The target is an HNH endonuclease from Bacillales, possibly just one domain of it. Its site is a cysteine-rich stretch of strands and loops, flanked by helices carrying charged and aromatic side chains.

Target: MAEFEFLPTPKPNHKRFKPTQKQHTSISNKVDKEAYRRASEAGYVCCERCGCSRPKHWFERCHMINASQYGTGKAPWNIVILCGPKTATGTCHNWADETAEGRAWKVDKQAELFIYYTVGEGQEHWK

Starting antibody Fv: VH: QVQLVQSGAEVKKPGASVKVSCKASGYTFTAHWMHWVRQAPGQGLEWMGYINHRLNTPKYNEKFKGKATMTSDTSASTAYMELSSLRSDDTAVYYCARIGTDGIGLGYWGQGTTVTVSS VL: DIVMTQSPSTLSASVGDRVTITCKASQSVYDMFAWYQQKPGKAPKLLISDATTLQSGVPSRFSGSGSGTEFTLTISSLQPDDFATYFCQQLYNTPYTFGQGTKLEIK

Numbering runs sequentially along each chain, not by an antibody scheme. All structures and outcomes here are model predictions, untested at the bench.

Round 1 makes two heavy-chain edits, Y to Q at position 50 and R to Y at position 54. By the model, the result is far less likely to bind than its parent, the starting design. Heavy-chain Y50 only grazes target R49, but heavy-chain R54 hydrogen-bonds to the target backbone at R38 and S40, which a rigid tyrosine may struggle to do. The variant has no reliable pose, and neither edit can be blamed alone.

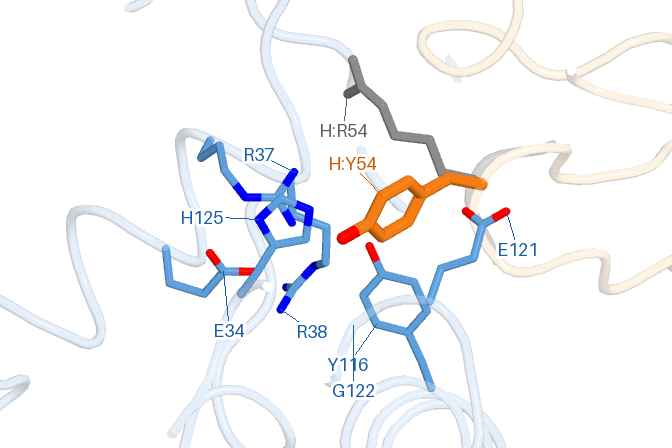
Heavy-chain R to Y at position 54, overlaid on the parent's pose near target R38 and Y116, with the old side chain gray, the new one orange and target residues blue. Each close-up shows one of several predicted models, with close polar atoms joined by dashes; the description keeps to bonds found in a majority of the models.

Round 2 edits the light chain, Y to Q at position 30 and N to Q at position 93. Predicted binding becomes less likely. In the parent, light-chain Y30 rests on target T89 and G90, while light-chain N93 hydrogen-bonds to target R49 and W95. Losing the ring or lengthening the amide could spoil that fit, though the new contacts are uncertain.

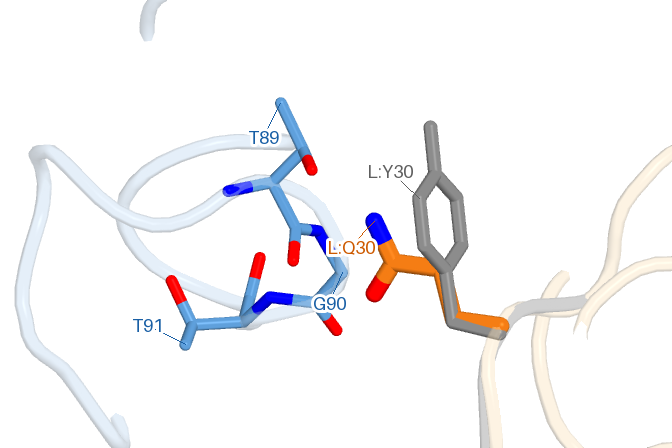
Light-chain Y to Q at position 30, overlaid on the parent's pose beside target T89 and G90.

Round 3 tries heavy-chain A to S at position 31, and the model finds it less likely to bind. The alanine sits against target E41. A hydroxyl may be costly to bury there in this parent, but no dependable pose supports that guess.

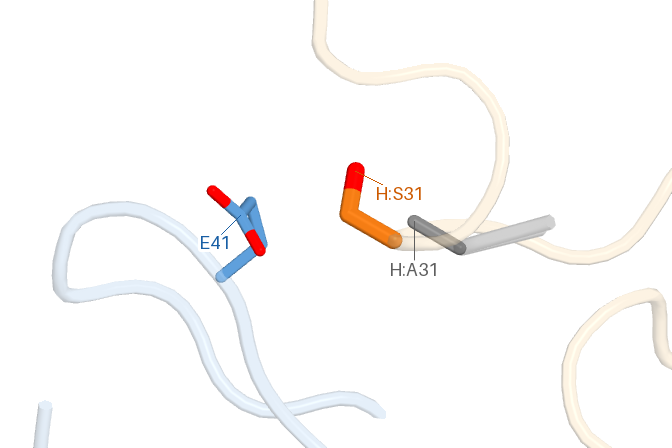
Heavy-chain A to S at position 31, beside target E41.

Round 4 pairs heavy-chain T to Y at position 101 with light-chain M to L at position 32. The modelled likelihood of binding falls. The threonine only brushes target S53, and the methionine lies against target C50. A bulky ring or a branched leucine might fit poorly, although the model cannot place the variant with confidence.

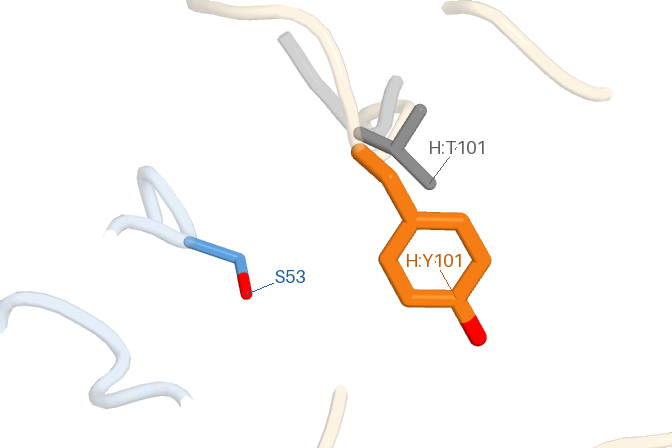
Heavy-chain T to Y at position 101, near target S53.

Round 5 takes heavy-chain T to K at position 28 and L to V at position 55. This design is also less likely to bind, by the model. The threonine hydrogen-bonds to target E41, and the leucine covers target E112, L113 and Y116. Lysine complements glutamate in charge but may overshoot it, while valine may fall short of the helix. The pose is too uncertain to tell.

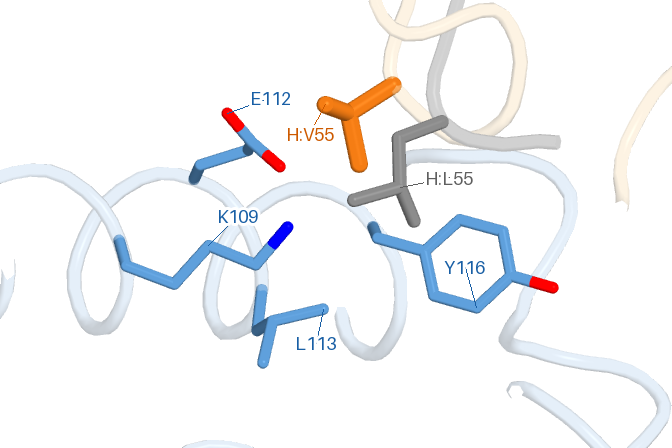
Heavy-chain L to V at position 55, facing target E112, L113 and Y116.

Round 6 tries heavy-chain H to R at position 32. The model rates it far more likely to bind, and it becomes the parent. Histidine hydrogen-bonds to target E41, whereas arginine lies against target C46 and hydrogen-bonds to target S53. Heavy-chain T101 also gains a backbone hydrogen bond to that serine. The longer side chain probably helps by reaching the central strands.

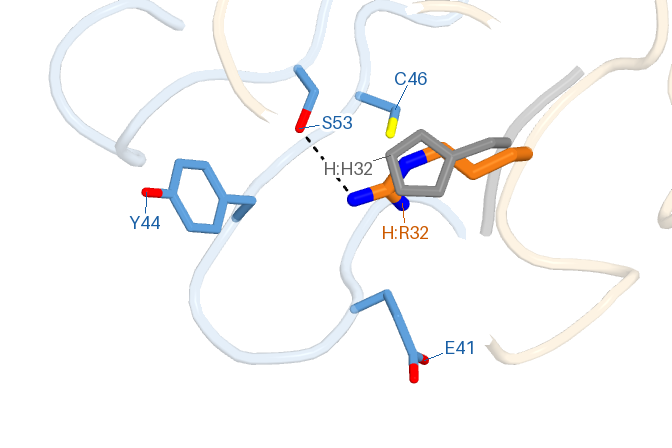
Heavy-chain H to R at position 32, among target E41, Y44, C46 and S53.

Round 7 combines heavy-chain W to F at position 33, N to D at position 52 and L to N at position 55 with light-chain Y to H at position 30. Binding is predicted to be far less likely. The tryptophan spans target E48 through G51, the leucine and tyrosine pack on either side, and the original asparagine has no steady contact. Shrinking several nonpolar surfaces is a plausible cause, though no trustworthy pose emerges.

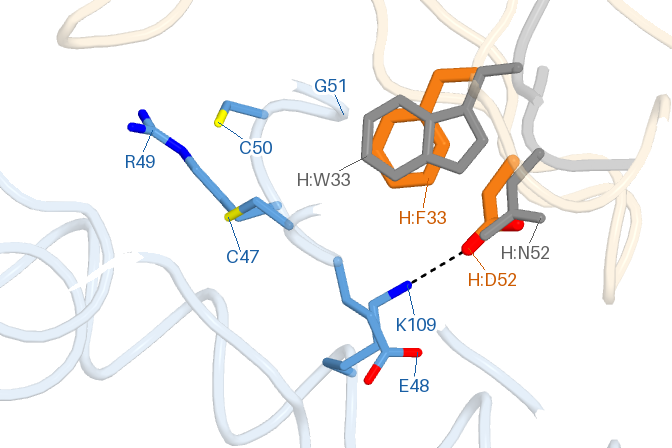
Heavy-chain W to F at position 33 and N to D at position 52, near target E48 through G51 and K109.

Round 8 makes heavy-chain Y to S at position 50 and L to I at position 55, plus light-chain Y to S at position 30 and Y to H at position 92. The computed chance of binding drops sharply. Light-chain Y92 normally leans on target W95 and hydrogen-bonds through its backbone to target R49. Removing three tyrosines probably costs packing, but the new arrangement is unresolved.

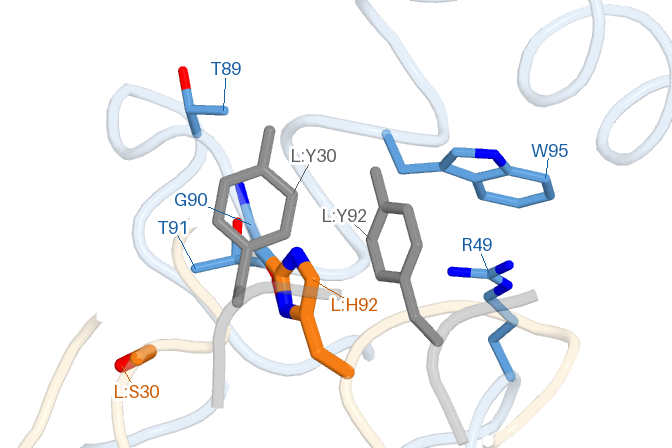
Light-chain Y to H at position 92 and Y to S at position 30, near target R49, T89, G90 and W95.

Round 9 tests heavy-chain T to I at position 101 with light-chain Y to F at position 30. The pair is less likely to bind, by the model. Phenylalanine keeps the contacts with target T89 and G90, while heavy-chain position 101 trades its backbone hydrogen bond to target S53 for packing against target Y44. That trade may be unfavorable, though the missing tyrosine hydroxyl could also matter.

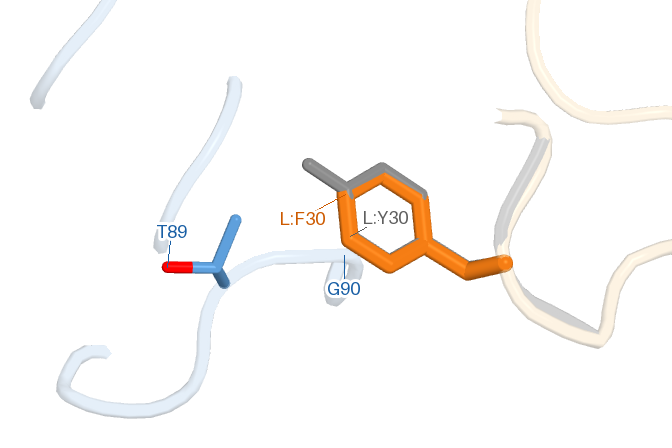
Light-chain Y to F at position 30, beside target T89 and G90.

Round 10 brings heavy-chain W to Y at position 33 and N to D at position 52. The model judges binding less likely. Tyrosine hydrogen-bonds to the backbone of target E48 and touches R49, but leaves C50 and G51. New salt bridges join heavy-chain D52 to target K109 and heavy-chain R54 to target E48. They apparently cannot offset the reduced packing, a close approach of like charges at target R38, and the lost bond from heavy-chain T101 to target S53.

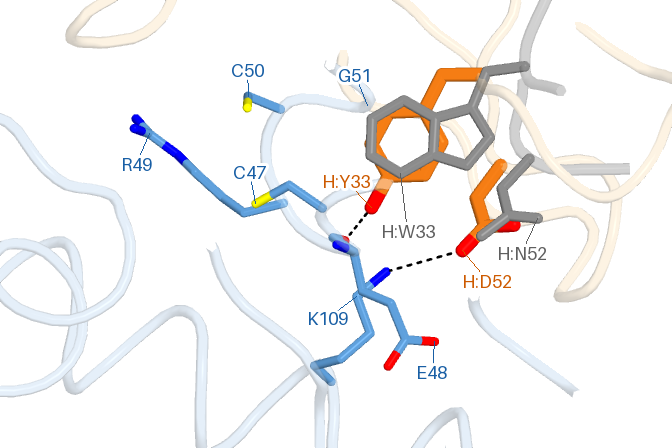
Heavy-chain W to Y at position 33 and N to D at position 52, near target E48 through G51 and K109.

Round 11 joins heavy-chain T to P at position 57 and G to S at position 103 with light-chain Y to M at position 92 and N to P at position 93. The variant is far less likely to bind in the prediction. The original residues meet target E112, S53, R49, W95 and E101. Proline restricts the backbone and cannot replace asparagine's hydrogen bonds, which may contribute, but there is no reliable pose to check.

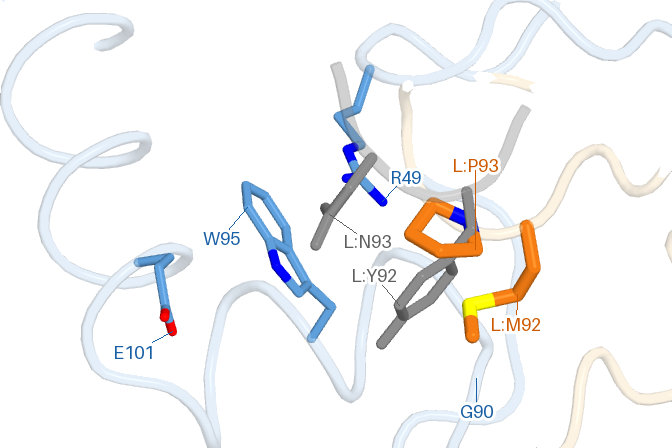
Light-chain Y to M at position 92 and N to P at position 93, near target R49, W95 and E101.

Round 12 applies heavy-chain A to S at position 31 to the current parent. By the model, it is far less likely to bind. Both side chains sit against target E41, so the contacts do not explain the drop.

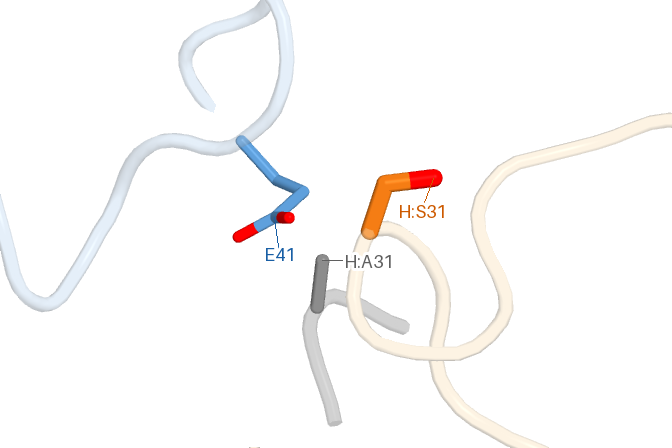
Heavy-chain A to S at position 31, with target E41.

Round 13 makes four heavy-chain edits: A to S at position 31, N to D at position 52, R to K at position 54 and I to S at position 104. Predicted binding becomes more likely, and all four carry forward. Heavy-chain S31 now hydrogen-bonds to target E41, as does the backbone of heavy-chain T28. Lysine keeps the hydrogen bond to the target R38 backbone without arginine's closeness to target R37, perhaps easing repulsion. The aspartate only grazes target K109. Meanwhile, heavy-chain position 104 gives up packing against target C50 and C52, and heavy-chain T101 loses its bond to target S53. No edit earns sole credit, and since serine at position 31 loses alone, it is either context-dependent or a passenger.

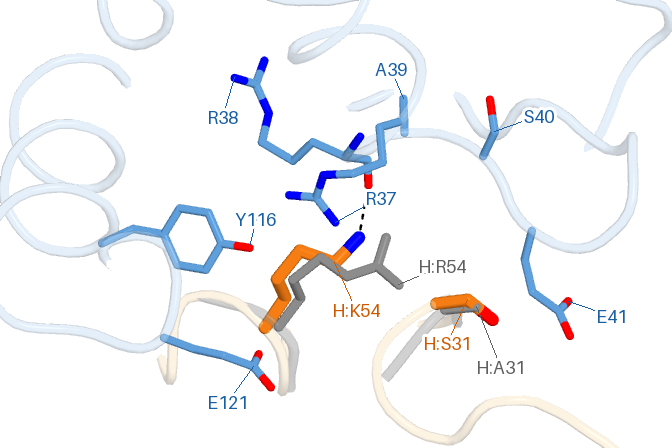
Heavy-chain R to K at position 54 and A to S at position 31, near target R37, R38, E41 and Y116.

Round 14 tries heavy-chain S to R at position 104, which the model finds less likely to bind. Arginine reaches target C50, but light-chain M32 loses that contact and heavy-chain G103 loses its backbone bond with target S53. Light-chain Y92 also shifts from target G90 to W95. The large side chain seems to displace its neighbors.

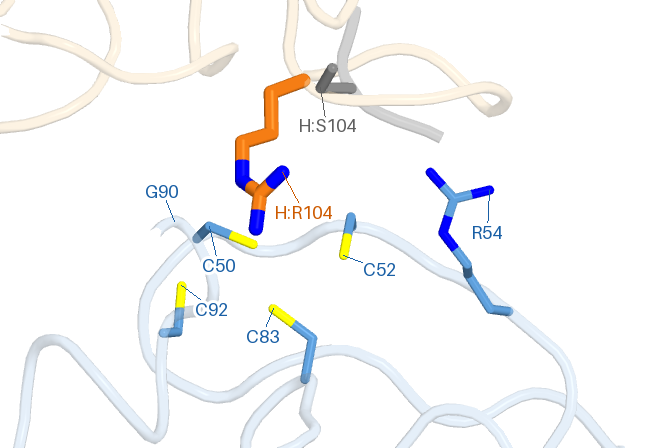
Heavy-chain S to R at position 104, near target C50, C52 and R54.

Round 15 takes heavy-chain K to T at position 54. The computed likelihood of binding declines. Threonine still touches target Y116 but loses the hydrogen bond to the target R38 backbone, probably because it is too short.

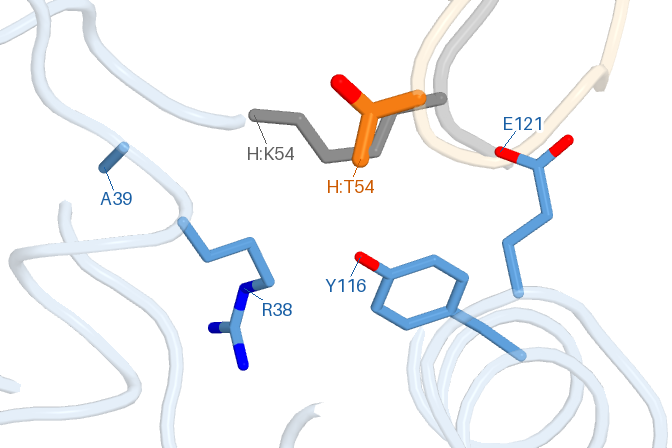
Heavy-chain K to T at position 54, near target R38 and Y116.

Round 16 pairs heavy-chain G to D at position 103 with light-chain D to N at position 31. This design is more likely to bind, by the model, and becomes the parent. Heavy-chain position 103 keeps its backbone bond with target S53, heavy-chain D102 adds another, and heavy-chain T101 and D102 settle against target Y44. Light-chain M32 leaves target C50. Replacing glycine may steady the loop. Light-chain position 31 has no steady contact either way, but its change of charge could contribute.

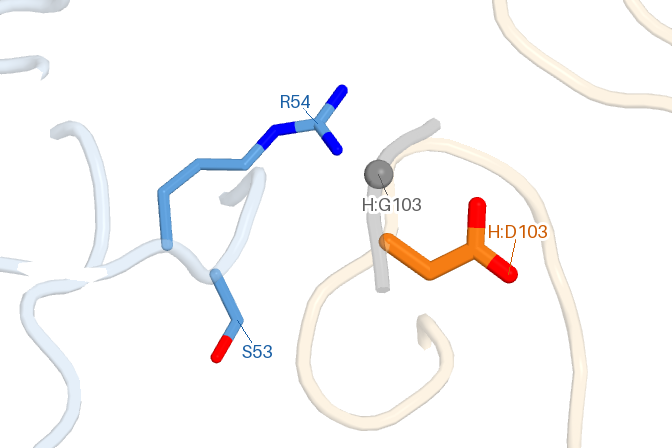
Heavy-chain G to D at position 103, beside target S53 and R54.

Round 17 makes heavy-chain K to R at position 54, T to I at position 101, D to G at position 103 and S to E at position 104. The model considers binding far less likely. These edits reverse two retained changes and rework the loop facing target Y44 and S53. A looser loop or renewed repulsion near target R37 could be responsible, but the pose is uncertain.

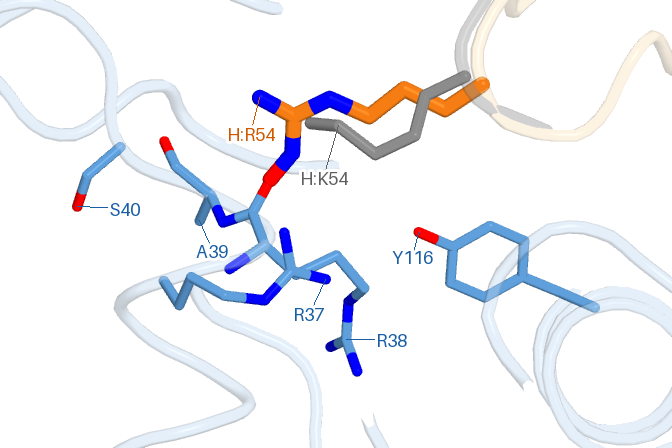
Heavy-chain K to R at position 54, near target R37, R38 and Y116.

The best design comes from round 16 and is predicted to be far more likely to bind than the start. Its new residues are heavy-chain S31, R32, D52, K54, D103 and S104, and light-chain N31.

Final Fv: VH: QVQLVQSGAEVKKPGASVKVSCKASGYTFTSRWMHWVRQAPGQGLEWMGYIDHKLNTPKYNEKFKGKATMTSDTSASTAYMELSSLRSDDTAVYYCARIGTDDSGLGYWGQGTTVTVSS VL: DIVMTQSPSTLSASVGDRVTITCKASQSVYNMFAWYQQKPGKAPKLLISDATTLQSGVPSRFSGSGSGTEFTLTISSLQPDDFATYFCQQLYNTPYTFGQGTKLEIK

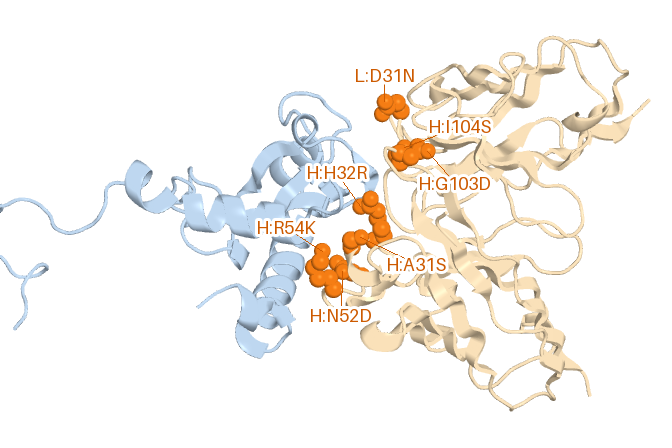
The whole final complex, with the target pale blue, the binder pale orange and side chains that differ from the start as orange spheres.

For this target, the predictions most clearly favor arginine at heavy-chain position 32, which ends up forming a salt bridge with target E41 while reaching C46 and S53. They also favor a long hydrogen-bond donor such as lysine at heavy-chain position 54, and a CDR-H3 backbone that pairs with target S53.

The evidence for the rest comes from combined edits. It supports keeping the broad ring of heavy-chain W33 over target E48 through G51, nonpolar heavy-chain L55 against the helix, aromatic light-chain Y30 and Y92, and the short amide of light-chain N93. Light-chain D50 forms a salt bridge with target R54 but is never varied. The predictions discourage serine alone at heavy-chain position 31, arginine at heavy-chain position 104, and trading broad packing or backbone hydrogen bonds for new salt bridges.